# Fitting a minibinder around a valine on an archaeal DNA-binding protein

A valine projects from a helix of the target, an archaeal DNA-binding protein, offering a small hydrophobic knob among polar and charged neighbours. An 88-residue minibinder was modelled against this site and varied one mutant at a time. All structures and binding effects described here were computed rather than measured.

Target sequence: MSVPQPHQPNDEEARRREAEAAMRQRVLQVVLDSQARQRLMNIRLVKPELATAVENYLISAASSGRINRPLTDEELKQLLLRIQQPKKDFKIERR

Starting binder: SSLEEEFFRRLEALEDAMRDALRLIFETVKEALRKASPEERPAIIEDGRRKALRFAEVSRRAGNLSSRARRNIIAALEVLLRILAAAQ

This is the structural model for those sequences.
């Protein structure tokens, strides 16, 4: 009784992250057509931070019901252009 | 340089997504080198080389590419690697 064996403090967090990652993969498989998926995979190899930003947007849009069929490759290209605009910050008023 | 001219010629043979990705590697490295101090250059070149090699490996394994498309991608990547080696 005096020999504490703490569970790894991150066991439940690790399972949560794993479930979230699996869900993200599932969503991305459904919301992008095959050419768009290839483009996103290419971007991840080259600029992973851009790929993450696009994935976050897509998952958010899917969760809110704004995507009801897979995006085409051309639609993904347009999204990438919007995210990459250097002069545009989607700044949130900080007050 | 003649290597850069060859690189861009080979890019034109690629499907849009592949062309865009390879161009992005080249332009990102070139711009980073333009701004870099001498101390920063080796890391920038290595990052570009790593991305090119990873892209080549993925392209060799991709089941959805025709043989012609795969050859064209690999050829462009080999030219890119020569550009990066020359930039050392």
């Amino acid at each position: 009784m005096s020999v504490p064996q703490p569970h790894q403090p991150n066991d439940e967090e690790a399972r949560r992250r794993e479930a979230e990652a699996a869900m993200r993969q599932r969503v991305l498989q459904v919301v992008l057509d095959s050419q768009a998926r290839q483009r996103l995979m290419n971007i991840r190899l080259v600029k992973p931070e851009l790929a993450t930003a696009v994935e976050n947007y897509l998952i958010s849009a899917a969760s809110s019901g704004r995507i009801n069929r897979p995006l085409t490759d051309e639609e993904l290209k347009q999204l990438l252009l919007r995210i990459q605009q250097p002069k545009k910050d989607f700044k949130i008023e900080r007050r | 340089s003649s290597l850069e001219e060859e690189f861009f010629r080979r890019l034109e043979a690629l499907e849009d997504a592949m062309r865009d990705a390879l161009r992005l590697i080249f332009e990102t490295v070139k711009e980073a080198l333009r701004k870099a101090s001498p101390e920063e250059r080796p890391a920038i070149i290595e990052d570009g080389r790593r991305k090119a090699l990873r892209f080549a490996e993925v392209s060799r394994r991709a089941g959805n590419l025709s043989s012609r498309a795969r050859r064209n991608i690999i050829a462009a990547l080999e030219v890119l690697l020569r550009i990066l080696a020359a930039a050392q």

In the starting model, that valine, Val46, lay against Leu24 and Ile25 from the binder's second helix and Lys51 and Phe55 from its third. Binder Arg54, Phe55 and Val58 covered the adjacent target Leu45. On the polar side of the site, binder Ala17 and Met18 met target Arg39 and Asn42, while binder Asp16 and Asp20 formed salt bridges with target Lys77 and Arg39, respectively.

## 1. Mutant L24E

L24E was predicted to diminish binding greatly relative to the starting design. Leu24 had rested against target Val46 and Lys47, but with glutamate the binder could not be placed reliably. Although a carboxylate might seem a good partner for lysine, this position probably needed a nonpolar surface against the valine and the lysine's hydrocarbon stem.

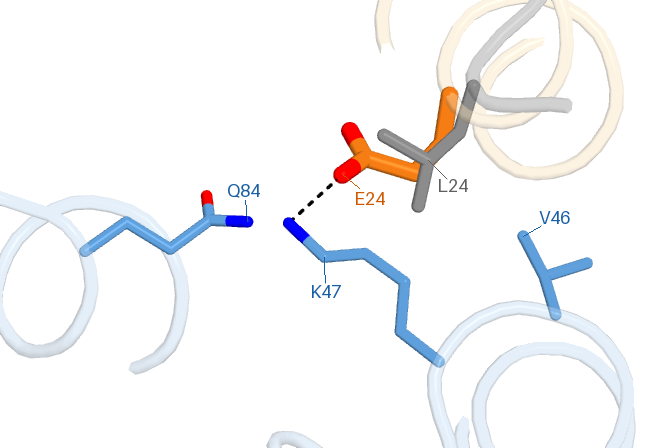
L24E beside target Val46, Lys47 and Gln84, with the old side chain in gray, the new one in orange and target residues in blue. Throughout, dashed lines are the polar contacts of just the one model drawn; the description keeps to bonds found in a majority of the models.

## 2. Mutant L24Y

Predicted binding also fell sharply with L24Y. No dependable arrangement emerged to show what became of the leucine's contacts with target Val46 and Lys47. Tyrosine offers ample nonpolar surface, so the result suggested that size and shape mattered here too.

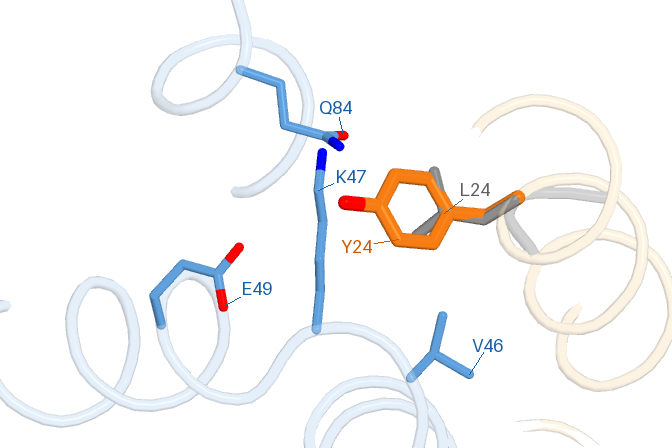
L24Y laid onto the earlier design's pose, near target Val46, Lys47, Glu49 and Gln84.

## 3. Mutant D16S and K51R

Together, D16S and K51R were predicted to leave binding about the same. Binder position 16 exchanged its salt bridge with target Lys77 for a hydrogen bond to target Arg39. Arg51 kept the lysine's hydrogen bond to the backbone of target Val46 but lost its packing there. Meanwhile, binder Asp20 took up Lys77, and binder Ala21 settled against target Asn42 and Val46. Gains and losses apparently balanced, and the starting design was retained.

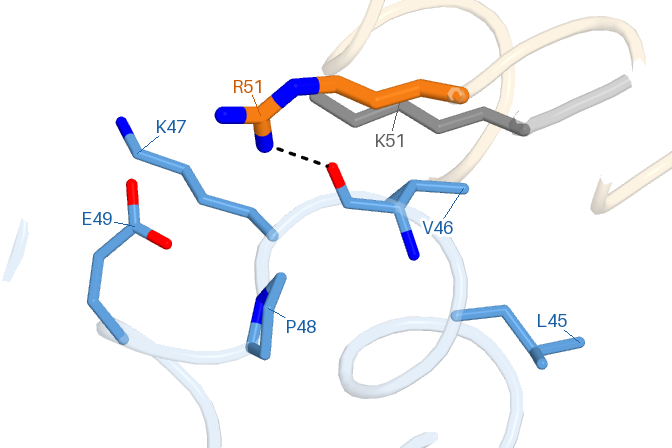
K51R beside the target stretch from Leu45 to Glu49.

## 4. Mutant I25S and R54F

The pair I25S and R54F was predicted to diminish binding severely. Binder Ile25 had contacted target Val46, and binder Arg54 had lain along target Leu45, but the mutant gave no trustworthy complex. A small, polar serine may have left the valine poorly covered, or the rigid ring may have fitted less well than a flexible arginine. The two effects could not be separated.

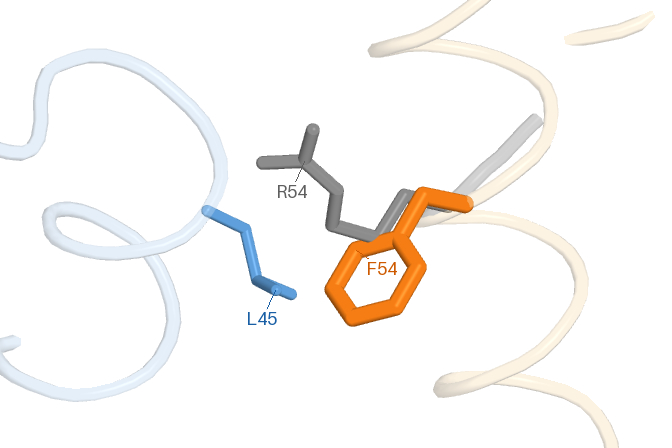
R54F superimposed on the earlier design's pose, beside target Leu45.

## 5. Mutant A17S and F55L

A17S with F55L was predicted to boost binding greatly. On the binder's second helix, Ser17 preserved alanine's contact with target Arg39 and added a hydrogen bond to target Asn42. On the third, Leu55 only grazed target Leu45 and Val46, whereas phenylalanine had covered both, along with Asn42. Binder Asp16 also gained a salt bridge to Arg39, and binder Met18 eased away from Asn42.

A small hydroxyl suits an amide partner, making the new hydrogen bond a plausible contributor, although this mutant alone could not assign credit. Both changes were carried forward in the best design so far.

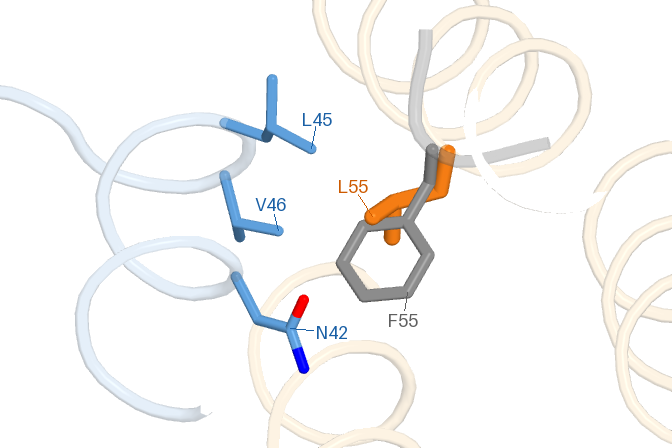
F55L beside target Asn42, Leu45 and Val46.

## 6. Mutant M18V

On this new background, M18V was predicted to diminish binding. Methionine and valine, on the binder's second helix, each made only glancing contact with target Asn42, so the contacts did not explain the loss.

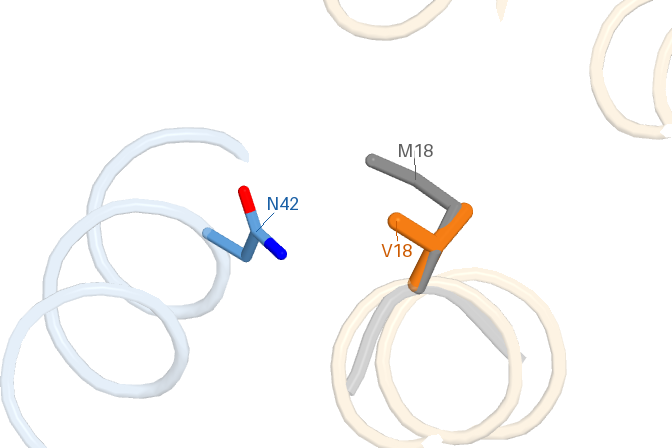
M18V beside target Asn42.

## 7. Mutant M18T and L24Y

Combining M18T with L24Y greatly diminished predicted binding. Thr18, like methionine, scarcely reached target Asn42, and Tyr24 still lay against target Val46 and Lys47. However, binder Lys51 lost both its packing and its hydrogen bond with Val46. An unfavorable approach between binder Asp16 and target Asp73 also disappeared, evidently without compensating. The larger ring may have disturbed the fit around the valine, though threonine could have contributed.

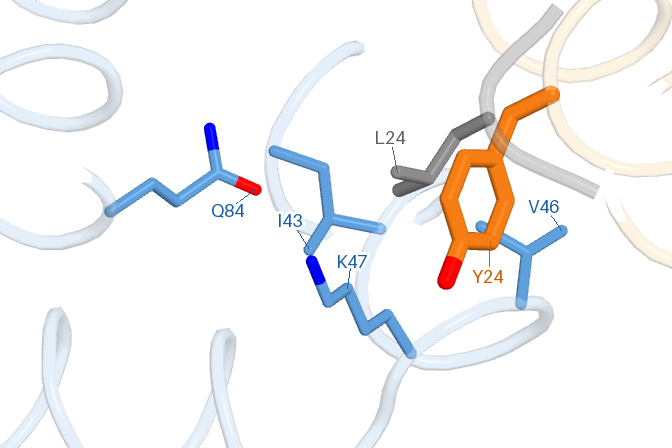
L24Y among target Ile43, Val46, Lys47 and Gln84.

## 8. Mutant S17D and A21S

S17D and A21S were together predicted to diminish binding steeply. Binder Ser17 had touched target Arg39 and hydrogen-bonded to target Asn42, while Ala21, one helical turn along, had brushed target Asn42 and Val46. The mutant's placement was too uncertain to interpret. Both changes added bulk and polarity where the helices approached each other, and either might have been costly.

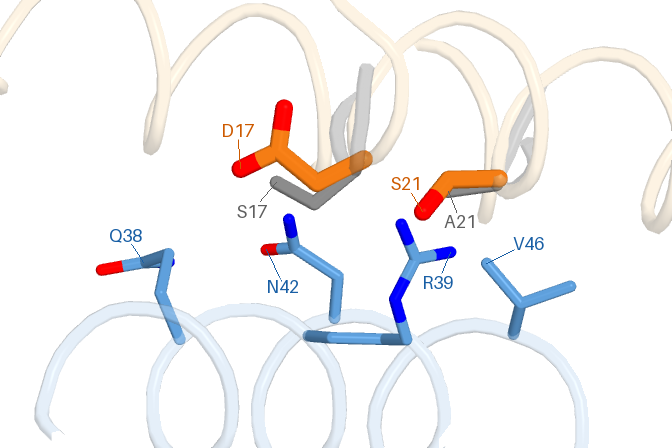
S17D and A21S with target Gln38, Arg39, Asn42 and Val46.

## 9. Mutant M18V and I25L

M18V paired with I25L was predicted to boost binding. Val18 remained at the margin of target Asn42, and Leu25 contacted target Val46 as isoleucine had. Binder Ala21 and Leu55 now closed against Asn42, while binder Asp16 lost its salt bridges to target Arg39 and Lys77 and its proximity to target Asp73.

Because M18V alone had been unfavorable, the gain pointed to I25L, at least alongside Val18. Leucine branches farther from the backbone than isoleucine, which may have let the helices sit together more comfortably. This double mutant became the best design so far.

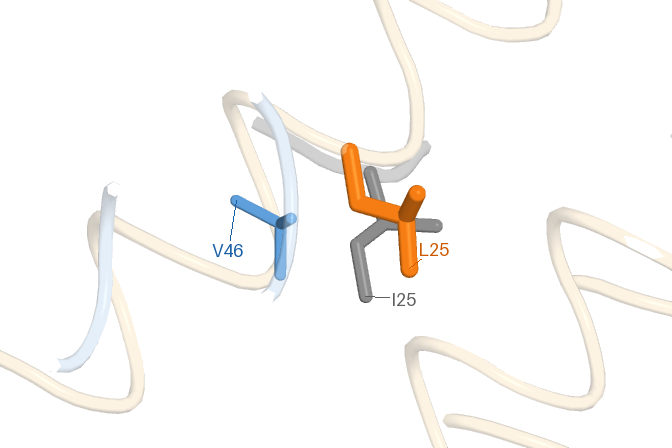
I25L beside target Val46.

## 10. Mutant D20Y and L24D

Binding was predicted to diminish drastically with D20Y and L24D. Binder Asp20 had paired with target Arg39, and Leu24 had by now nestled among target Ile43, Val46, Lys47 and Leu50. No reliable complex was obtained. Removing a salt bridge and putting a charge into a largely hydrophobic patch were both plausible causes.

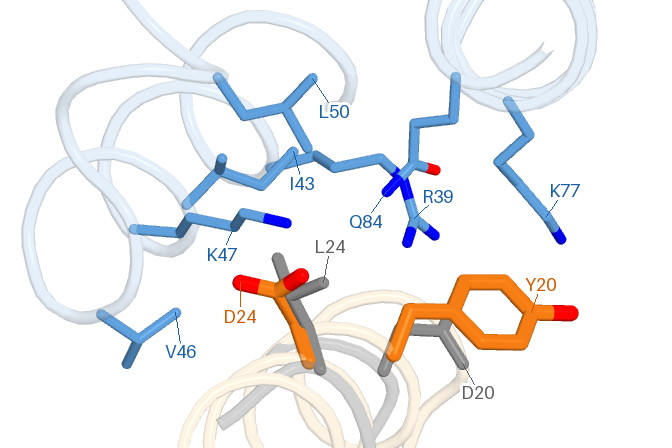
D20Y and L24D laid onto the earlier design's pose, with target residues including Arg39, Ile43, Val46, Lys47 and Leu50.

## 11. Mutant K51Q and V58I

K51Q and V58I, both on the third helix, were predicted to diminish binding greatly. Binder Lys51 had leaned on target Val46 and binder Val58 on target Leu45, but their replacements could not be located with any assurance. Glutamine has a shorter hydrocarbon stem than lysine and no charge, while isoleucine needs more room than valine. Either difference might have upset the fit.

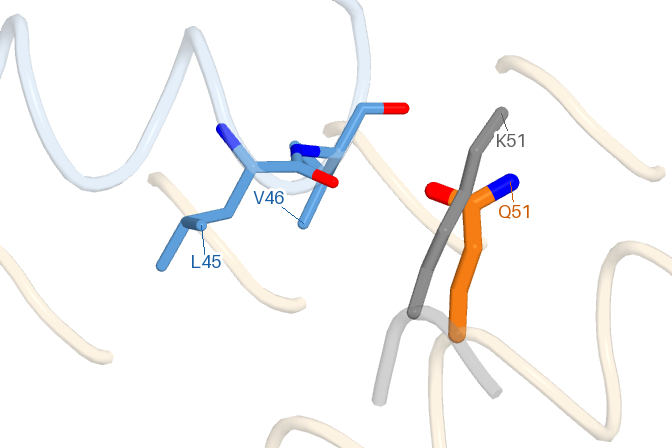
K51Q overlaid on the earlier design's pose, near target Leu45 and Val46.

## 12. Mutant D16M and A21G

A large drop in predicted binding followed D16M and A21G. Asp16 had only skimmed target Arg39, and methionine made similarly faint contact with target Arg39, Asp73 and Lys77. Gly21 lost alanine's snug fit against target Asn42 and Val46. Binder Ser17 also withdrew from Arg39, and its hydrogen bond to Asn42 gave way to one involving the backbone. Glycine may have left a gap or loosened the helix, although its effect was not isolated.

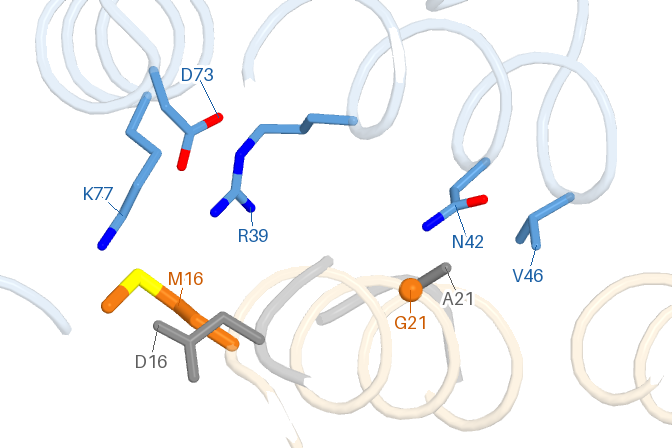
D16M and A21G with target Arg39, Asn42, Val46, Asp73 and Lys77.

## 13. Mutant L24Y

Made alone on the best design so far, L24Y was again predicted to diminish binding sharply. Leucine had contacted target Ile43, Val46, Lys47 and Leu50, whereas tyrosine kept only Ile43. Binder Leu55 lost its hold on target Asn42, although binder Asp16 regained its salt bridges to target Arg39 and Lys77, close to target Asp73. Tyrosine had now fared badly on each background, suggesting that its long, flat side chain matched this surface poorly.

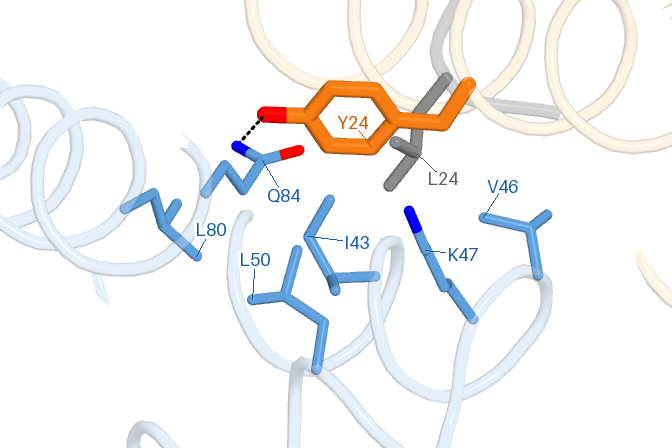
L24Y with target Ile43, Val46, Lys47, Leu50, Leu80 and Gln84.

## 14. Mutant A62N

A62N left predicted binding essentially unchanged. This binder position lay in a loop, where alanine and asparagine alike just reached target Gln38. It was probably too peripheral for the added amide to matter, and the change was not kept.

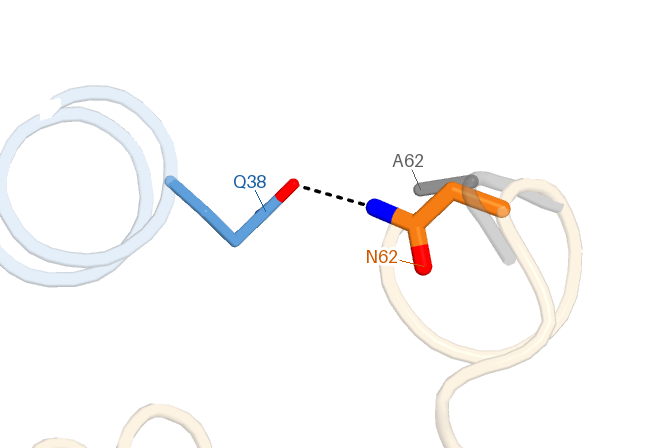
A62N beside target Gln38.

## 15. Mutant L25V

The change L25V was predicted to diminish binding. Valine still met target Val46, and binder Lys51 gained a hydrogen bond to that residue's backbone, but binder Ala21 no longer pressed against target Asn42. Valine, like the original isoleucine, branches at the beta carbon, supporting the inference that leucine's shape seated the second helix better.

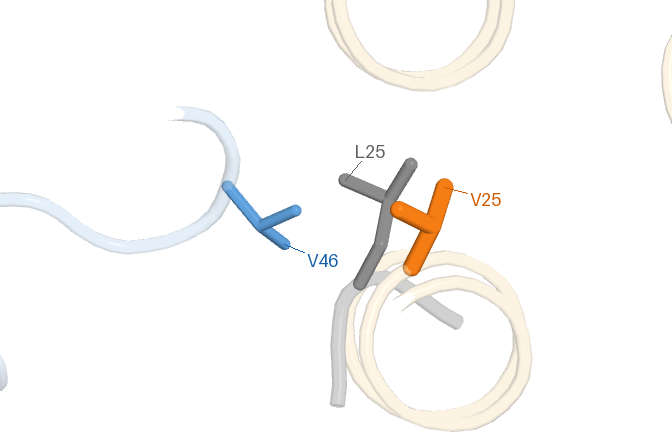
L25V beside target Val46.

## 16. Mutant L55F

L55F, which restored the starting residue, was predicted to boost binding. Leucine had contacted target Asn42 and Leu45, and phenylalanine extended that coverage to target Val46. Binder Asp16 also recovered salt bridges with target Arg39 and Lys77, despite approaching the like charge of target Asp73.

The broad ring probably spanned this face of the target helix more fully. In hindsight, the gain in mutant 5 likely came from A17S, although the backgrounds differed. Phe55 was carried forward.

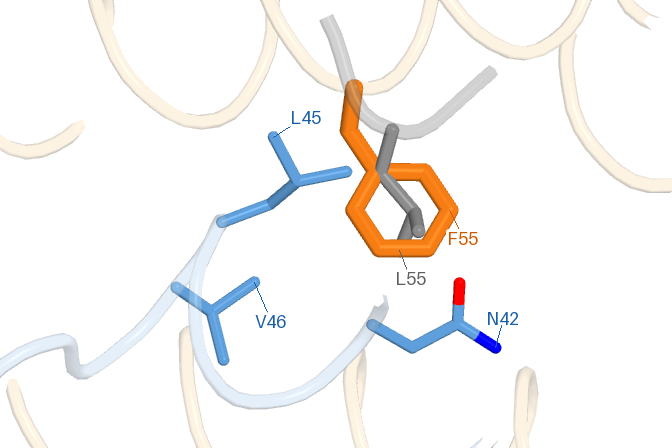
L55F beside target Asn42, Leu45 and Val46.

## 17. Mutant S17D and T28D

S17D with T28D was predicted to make little difference to binding. Asp17 kept serine's contact with target Arg39 and a hydrogen bond to target Asn42. Farther along the second helix, Asp28 lay against target Lys47 and formed a salt bridge where threonine had hardly reached. Binder Lys51 and Asn64 gained hydrogen bonds to the target's Val46 backbone and Gln38, respectively, but binder Leu24 slipped off Val46.

The added polar contacts may have been offset by the lost packing, and neither change was kept. Aspartate's tolerance here also hinted that A21S had been the greater liability in mutant 8.

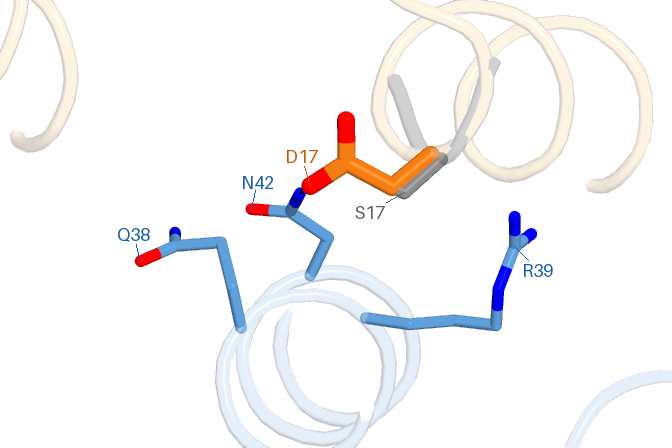
S17D beside target Gln38, Arg39 and Asn42.

## The resulting design and the target's preferences

The best design overall was mutant 16. It differed from the start by A17S, M18V and I25L, which together were predicted to boost binding greatly.

Final binder: SSLEEEFFRRLEALEDSVRDALRLLFETVKEALRKASPEERPAIIEDGRRKALRFAEVSRRAGNLSSRARRNIIAALEVLLRILAAAQ

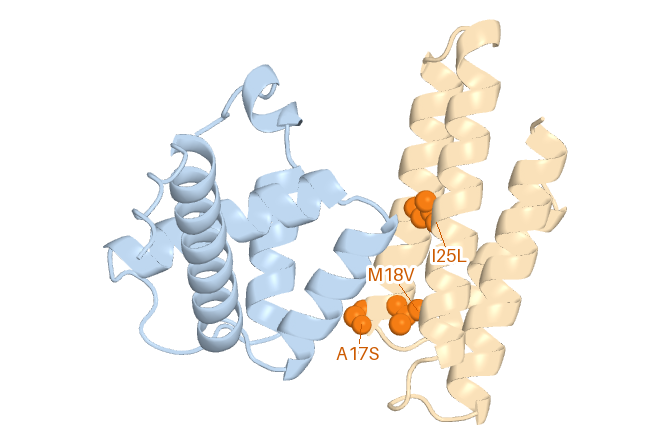
The whole final complex, with the target in pale blue, the binder in pale orange and the side chains that differ from the start as orange spheres.

The predictions favor a closely fitted nonpolar surface around target Val46 and Leu45. On the binder, this means leucine at 24, leucine rather than a beta-branched residue at 25, and phenylalanine rather than leucine at 55. Binder Ala21, Lys51 and Val58 complete that surface, although they were only ever changed in pairs with other residues, and arginine was tolerated at 51 in one such pair.

On the polar side, the models favor a small hydrogen-bonding residue at binder position 17, facing target Asn42, and retain binder Asp20 opposite target Arg39. The salt bridges of binder Asp16 appear more negotiable, and binder Val18 showed no benefit of its own. The clearest things to avoid are an acidic residue or tyrosine at binder position 24, followed, less certainly, by serine at 25 and glycine or serine at 21. Extra polar contacts are not expected to help if they come at the expense of the fit around the target's valine.